The target is FlgN from Thiomicrospira, a chaperone of the flagellar export system, and the sequence here may cover just one domain of it. The site is a long, mostly helical surface that mixes hydrophobic, polar and charged side chains, with a stretch of loop at one end.

Target sequence: MPVSHLNKLSLQLEQLGTGLTEFKDLLVQETSFLSNNDISSLNQITLKKQSLADNLEDQITTIQQIYPINFADLDNPELDNLPPEQRFQINKIANLSNQCFHLNRKNGMIIAALTSLNTELLNQLSPEESKVNLYGASGKTKKPDTKKTLGTA

Starting binder, a two-helix miniprotein of 91 residues: SEEEEEEEDKKELKKLLKELAEAEKEFEELAKELKEVKKKLKDKDEDDDELIMLFFPLIIMTLLAAKKVDKKKPEILRVLQKRKKRAIKSQ

Modelled complex:
């Protein structure tokens, strides 16, 4: 690969690493906003993440134009031709991407947990279902449906 | 009516959760594929070059999470909050 292409590749890889570091920071902030039910801040972070994702896609397209690699071909030895500097940059980016992946999964699990808690609260607030769920071993107010009416008569 | 609003919110929540689960399933399947690829490359005594091969799939998974699921998270919270407020108000 020509030295001029290597210099362009290093610049683009540095930009991509900066963008992924920013994306990681937004994912950490997202965890806090989810935990605090801060919908307004979450909407703002969502817009920032989408804008940043669009920029990252453009950067990846640019990198592929400079260093056209078939990333679907695992047996392609052309990847071994990169000098140590660019290989170090790519390994750093891969590590950042993995961190972003795990943070995104963590935030997804928080949504699932919040949904489960909401469902449980709504069951407890339902006069018939809440009484059945709360008093499964106890009181006569846990008569579901029309049986509640019969039970209190 | 409040009953119609609650049924609409339950339907919307179910749709949003289904879309989120489908996106998470895609990420899980890709993560399994990447793990198998990394295992194969280690068995062949390959080193840092295998991280180059994993580089773009991990970025793509991150970008897909941002584009496909990010708007759904605040909408899910909004619907959860709306249902909670309605249930408390009817106490």
């Amino acid at each position: 690969m020509p030295v001029s292409h290597l210099n362009k590749l290093s610049l683009q890889l540095e930009q991509l690493g900066t963008g992924l570091t920013e994306f990681k920071d937004l994912l950490v902030q997202e965890t806090s906003f989810l935990s605090n039910n801060d919908i307004s801040s979450l909407n703002q972070i969502t817009l920032k993440k989408q804008s940043l994702a669009d920029n990252l896609e453009d950067q990846i397209t640019t990198i592929q134009q400079i260093y056209p690699i078939n990333f679907a071909d695992l047996d392609n030895p052309e990847l071994d031709n990169l000098p140590p500097e660019q290989r170090f940059q790519i390994n750093k980016i891969a590590n950042l991407s993995n961190q972003c992946f795990h943070l995104n999964r963590k935030n997804g699990m928080i949504i699932a947990a919040l949904t489960s808690l909401n469902t449980e609260l709504l069951n407890q607030l339902s006069p018939e279902e809440s009484k059945v769920n709360l008093y499964g071993a106890s009181g006569k107010t846990k008569k579901p449906d029309t049986k509640k009416t019969l039970g209190t008569a | 009516s409040e009953e119609e609003e609650e049924e609409e919110d339950k339907k919307e929540l179910k749709k949003l959760l289904k879309e989120l689960a489908e996106a998470e399933k895609e990420f899980e399947e890709l993560a399994k594929e990447l793990k198998e690829v990394k295992k194969k490359l280690k068995d062949k005594d390959e080193d840092d070059d295998e991280l180059i091969m994993l580089f773009f799939p991990l970025i793509i998974m991150t970008l897909l999470a941002a584009k496909k699921v990010d708007k759904k998270k605040p909408e899910i919270l909004r619907v959860l909050q709306k249902r909670k407020k309605r249930a408390i108000k009817s106490q």

All structures and binding outcomes below are computational estimates, and none has been measured. Each round mutates the parent sequence, meaning the best design so far, and is compared with it.

## Round 1

A31→Y + I52→M + L63→K makes the modelled interaction much weaker. Y31, in helix 1, still touches target F101. In helix 2, M52 loses the isoleucine's packing on target L79 and I90, K63 loses the leucine's on target A53, L56 and E57, and the binder shifts. Giving up that hydrophobic packing is a plausible cause. The starting design remains the parent.

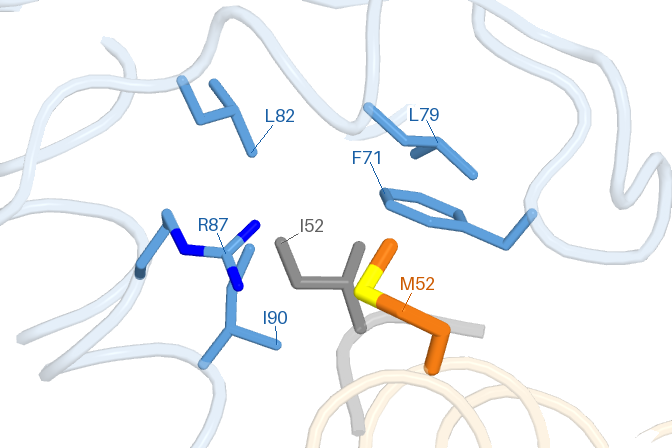
I52→M near target L79 and I90, with the old side chain in gray, the new one in orange and target residues in blue. The close-ups each come from a single predicted structure, whose polar contacts are dashed; the description keeps to bonds found in a majority of the models.

## Round 2

With E24→A + A66→V + K71→V + L80→F, predicted binding is sharply reduced. In the parent, A66 meets target F23, K71 meets target Q50, and L80 lies on target L114, T115 and N118. The variant has no reliable bound arrangement, so its contacts cannot identify a culprit, and it is dropped.

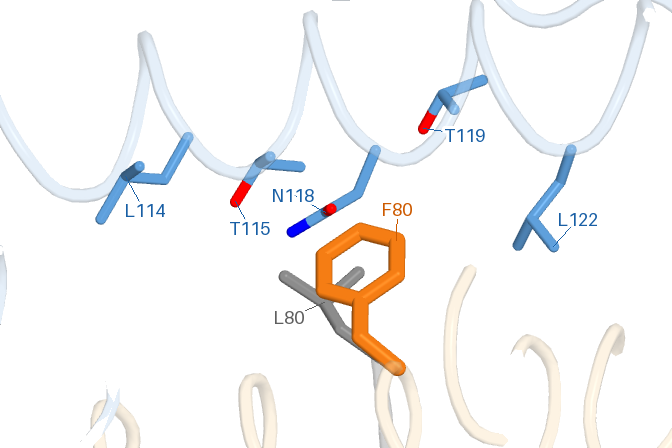
L80→F beside target L114, T115 and N118.

## Round 3

D70→R + I76→V + L80→Y + Q91→I is expected to reduce affinity greatly, and is discarded. The parent's D70 forms a salt bridge with target K49 while sitting near target E30, so arginine could trade one repulsion for another. Valine also shortens the side chain facing target I111. With the docking now uncertain, these are only possibilities.

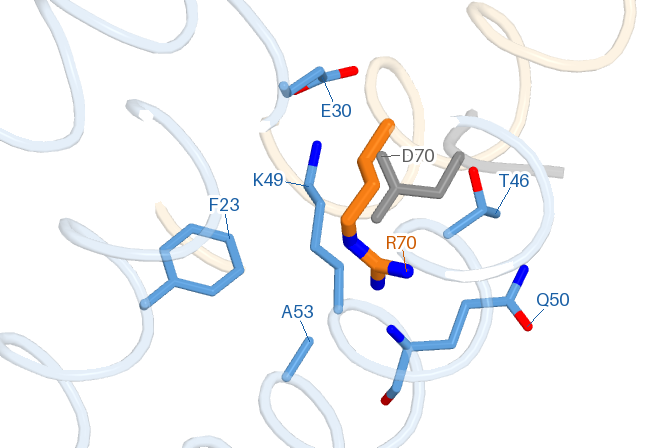
D70→R with target E30, T46 and K49.

## Round 4

After M53→Y + T62→V + I76→W, the modelled interface deteriorates badly. Originally M53 rests on target loop residues D73, L74 and L79, T62 on target F23 and C100, and I76 on target I111. The new rings may be hard to accommodate, but no convincing complex emerges to confirm it. The parent stays.

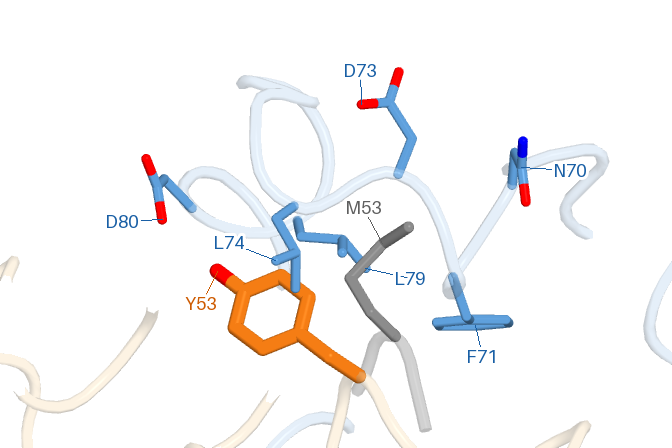
M53→Y next to target D73, L74 and L79.

## Round 5

D48→N + P74→L + L80→V lowers predicted affinity. The binder settles differently: position 74 moves from target L42 and N43 to I111, and V80 touches target N118 and L122 without the leucine's packing on L114 and T115. These mutations may disturb the register of helix 2, and none is kept.

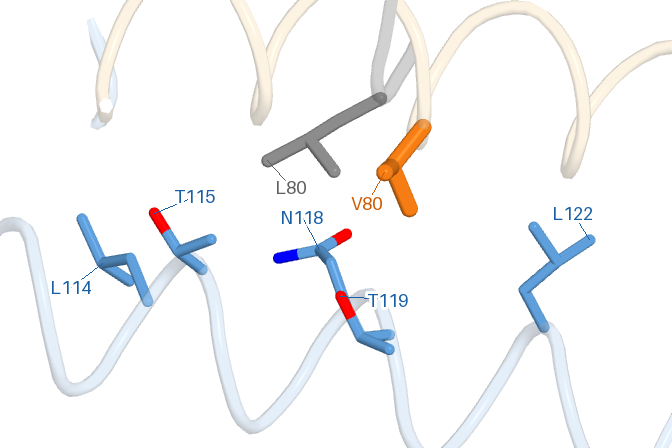
L80→V among target L114, T115, N118 and L122.

## Round 6

For V37→I + L51→A + T62→V + P74→G, predicted affinity falls steeply. In the parent, V37 touches target L74, and P74 sits on target L42 and N43. Glycine removes the proline ring and loosens the backbone, which might matter, but the variant cannot be placed with confidence. It is set aside.

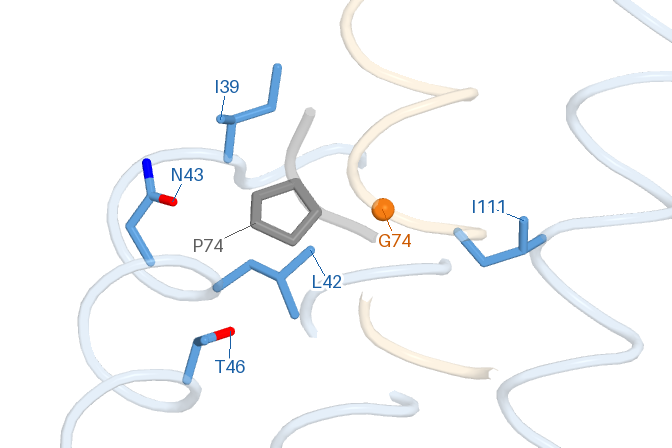
P74→G near target L42 and N43, with the variant overlaid on the earlier design's pose.

## Round 7

A31→H + K42→Y + I60→K makes the modelled interaction much stronger. H31 keeps the alanine's contact with target F101 and adds a hydrogen bond to target N98. Binder position 60, previously without a steady partner, now packs on target I60 and hydrogen bonds to target T61 and Q64. Y42 only grazes target N91.

Lysine seems well suited here, since its carbon chain can cover a hydrophobic residue while its tip reaches polar neighbours. The binder also shifts, bringing its K38 onto target A94, so no single mutation can take the credit. This becomes the parent sequence.

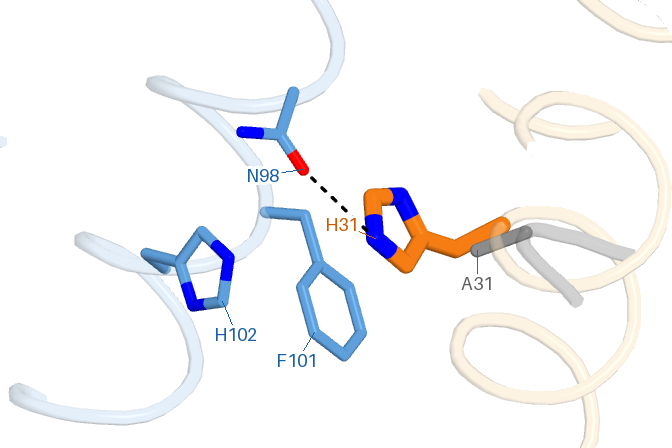
A31→H with target N98, F101 and H102, the old binder overlaid on the new pose.

## Round 8

Predicted binding is reduced by E24→H + M53→Q + P74→Q. H24 reaches target R105. Q53 hydrogen bonds to the backbone of target I69 but loses the methionine's packing on target F71, while Q74 touches target T46 and no longer L42 or N43. The new polar contact probably fails to repay the lost packing, and the parent is retained.

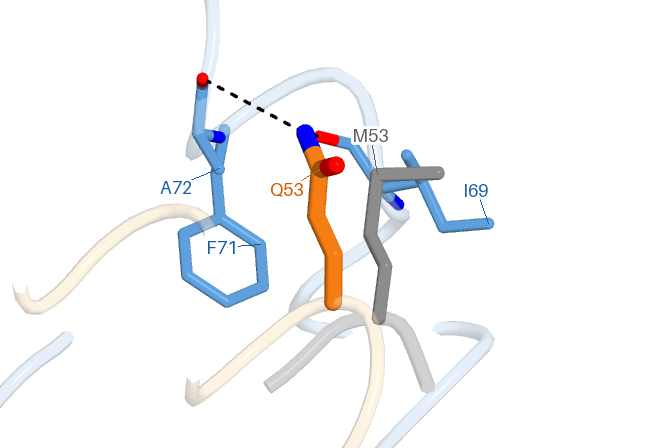
M53→Q beside target I69, F71 and A72.

## Round 9

L41→I + I59→L + L80→Q leaves predicted binding essentially unchanged. Position 41 loses a backbone hydrogen bond with target R87, and L59 packs on target I60 as isoleucine did. Q80 gives up target L114 but hydrogen bonds to target T115, suggesting that this partly polar patch can accept an amide. The parent is not replaced.

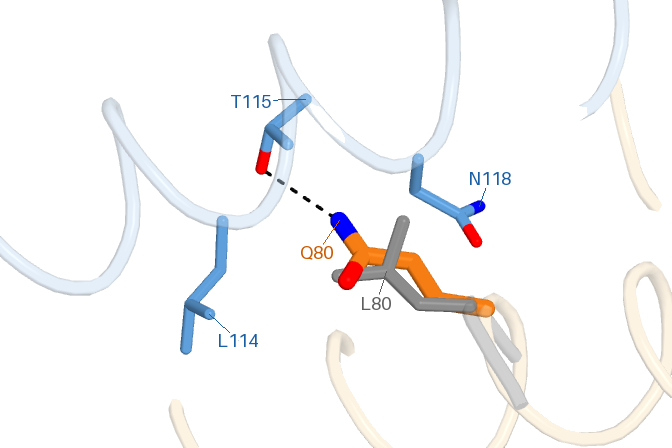
L80→Q with target L114, T115 and N118.

## Round 10

With L41→W + E50→P + I52→Q + F56→V, the modelled interaction gets weaker. The parent's F56 lies among target L13, I60, I63 and I90, whereas V56 just brushes target Q64. Q52 leaves target Y67, L82 and I90 for a hydrogen bond to N91. Although W41 finds target L74, underfilling the hydrophobic cluster likely costs more. The variant is dropped.

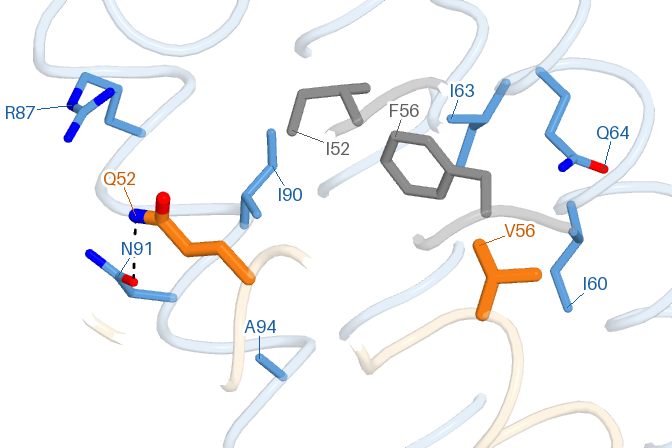
F56→V and I52→Q near target I60, I63, I90 and N91.

## Round 11

F55→I + K60→I + D70→E + I76→L brings a large fall in predicted affinity. E70 keeps the salt bridge to target K49, and L76 adds packing on target L114. However, I55 no longer reaches target A94, and reverting binder position 60 removes the hydrogen bonds to target T61 and Q64. That supports a role for the lysine without isolating it. The parent stands.

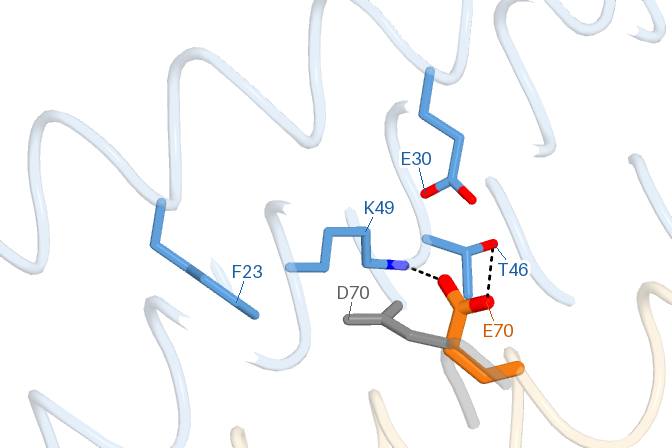
D70→E among target E30, T46 and K49.

## Round 12

The modelled interface deteriorates severely with L41→E + F56→E + P57→G + R83→H. No dependable complex is predicted. A reasonable suspect is E56, which puts a charge where phenylalanine met target L13, I60, I63 and I90, and burying a carboxylate is usually costly. Nothing is carried forward.

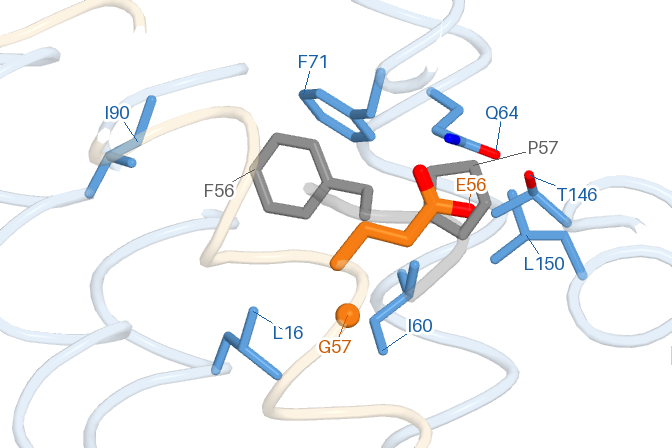
F56→E and P57→G near target I60, Q64 and I90.

## Round 13

E28→D + L63→Q + K71→D + L80→E is expected to reduce affinity substantially. The parent's E28 packs on target F101, L63 on target L56 and E57, and L80 on target L114. Shorter or more polar replacements could weaken all these patches, though the variant's placement is too uncertain to tell. It is discarded.

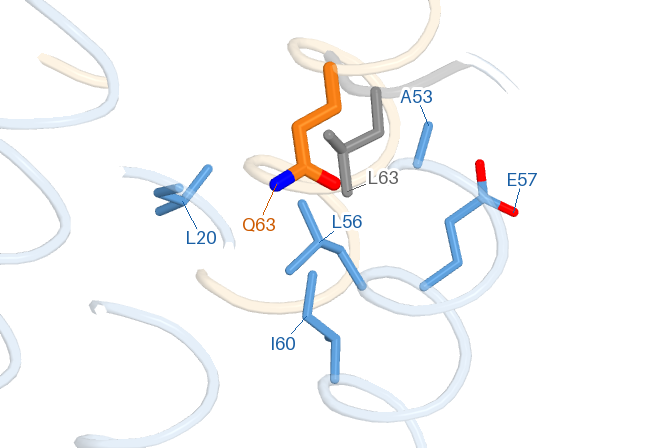
L63→Q beside target L56, E57 and I60, with the variant overlaid on the earlier design's pose.

## Round 14

Under D49→H + V69→F + I76→Q + R83→H, predicted binding drops heavily. In the parent, D49 hydrogen bonds to target Y67, I76 covers target I111 and R83 lies on target L122. Both ends of helix 2 are altered, and without a trustworthy complex their effects cannot be separated. The parent stays.

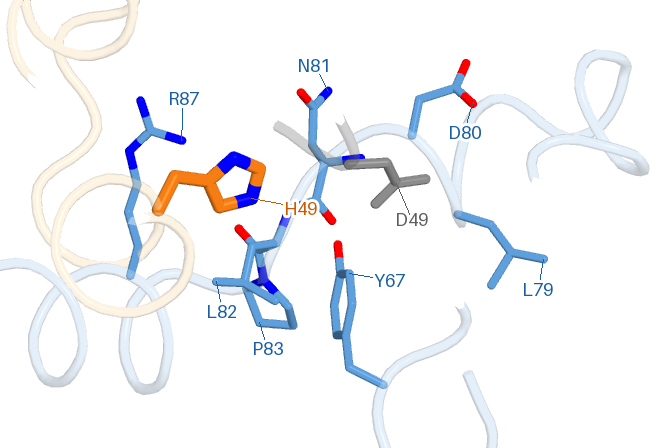
D49→H near target Y67, D80 and L82, with the variant overlaid on the earlier design's pose.

## Round 15

E24→R + L34→V + D48→M + P57→E weakens the modelled interaction greatly. Positions 24, 34 and 57 only skim the target in the parent, but D48 forms a salt bridge with target R87 and a hydrogen bond to the backbone of target L82. Methionine makes neither, which is the clearest visible loss and a likely contributor. These mutations are not kept.

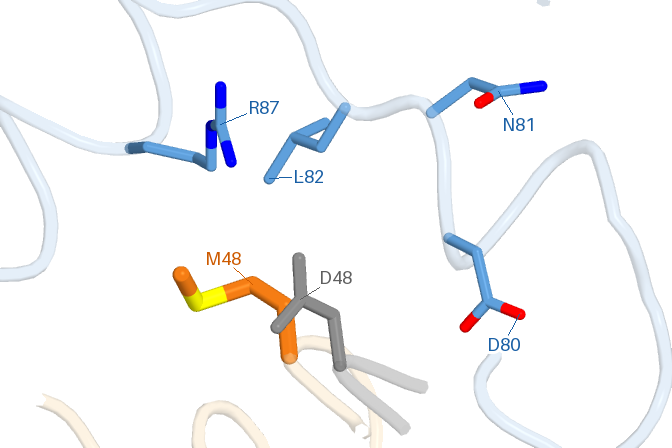
D48→M with target N81, L82 and R87.

## Round 16

F55→W + K71→T + R83→N + K84→V sends predicted affinity far down. W55 gains target F71 but loses I93, while the shorter N83 and V84 no longer reach target L122 and L121. The binder shifts, and its H31 loses the hydrogen bond to target N98. The larger ring may be displacing it, or the shorter side chains may hold it poorly. The parent is retained.

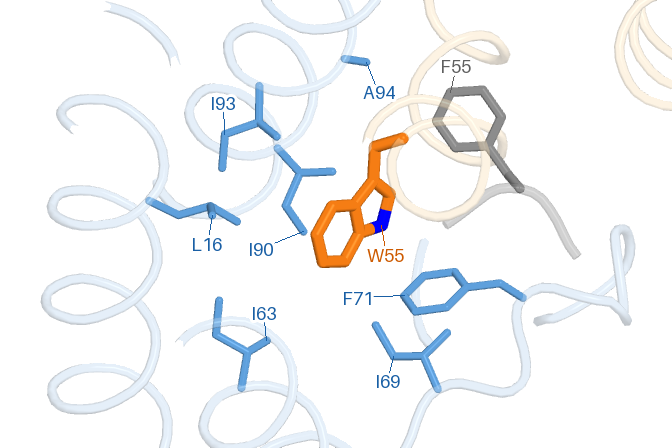
F55→W among target F71, I90, I93 and A94, with the old binder overlaid on the new pose.

## Round 17

With K35→Q + L41→I + T62→F + A66→L, the modelled interface improves. T62 has no steady contact in the parent, whereas F62 packs on target S97 and F101. L66 rests on target F23 and N104, where alanine only grazed F23, and Q35 settles against target N98. I41 makes only light contact, as in round 9.

Filling space along the middle of helix 2 is a plausible explanation. Valine at 62 or 66 appears in rounds with poor predictions, so reach and shape may matter beyond hydrophobicity, though other mutations accompany it each time. This variant becomes the parent.

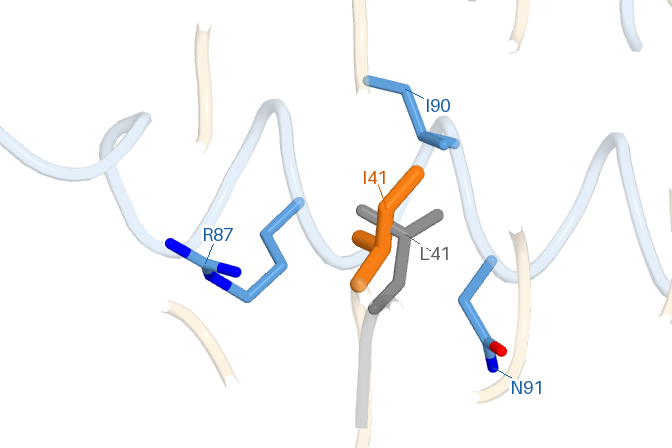
L41→I near target R87, I90 and N91.

## Round 18

After K44→G + I52→V + Q81→H, predicted binding is about the same. G44, in the binder's loop, brushes target R87, and H81 touches target I39 as glutamine did. V52 loses target I69 but keeps Y67, L82 and I90, so a smaller branched side chain seems tolerable. The parent is kept.

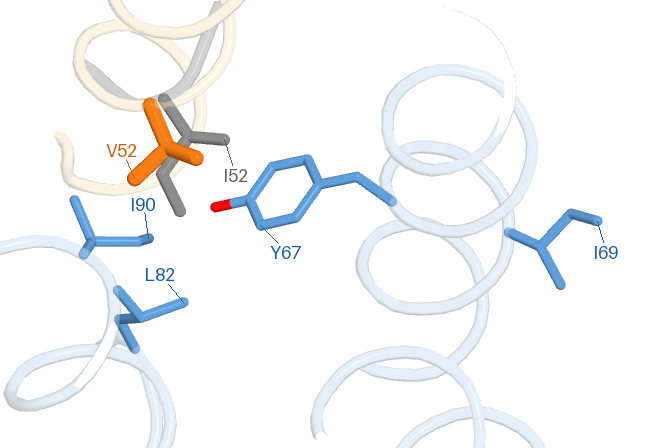
I52→V with target Y67, I69, L82 and I90.

## What this target wants from a binder

The best design overall comes from round 17 and carries A31→H + K35→Q + L41→I + K42→Y + I60→K + T62→F + A66→L. Its modelled interface is confident, and its predicted binding is far stronger than the starting design's.

Final sequence: SEEEEEEEDKKELKKLLKELAEAEKEFEELHKELQEVKKKIYDKDEDDDELIMLFFPLIKMFLLALKKVDKKKPEILRVLQKRKKRAIKSQ

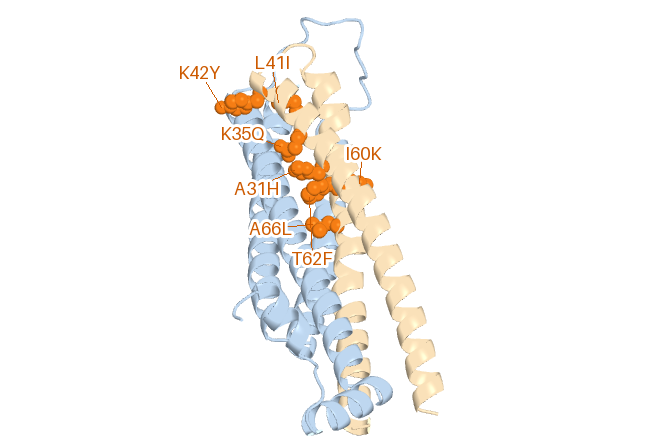
The final complex, with the target in pale blue, the binder in pale orange and side chains that differ from the start as orange spheres.

The predictions favor a long helix 2 with a well-fitted hydrophobic face. A branched aliphatic residue at binder position 52 and phenylalanines at 55 and 56 cover the cluster around target I90. Further along, F62, L63 and L66 meet target F101, L56 and F23, respectively, and I76 covers target I111. Position 80 appears to accept leucine or glutamine, and the long side chains at 83 and 84 reach target L122 and L121.

Around that face, the models favor polar side chains with specific partners: binder H31 with target N98, binder K60 with target T61, and an acid at binder position 48 with target R87. The final model also keeps salt bridges from binder K67 to target D54 and E57, binder D70 to target K49, and binder K73 to target E30.

The predictions argue against shrinking or charging position 56, putting polar residues at 52 or 63, changing the ring at 55, or removing the polar contacts at 48 and 60. Since every round changes several residues together, these preferences are inferences from combinations.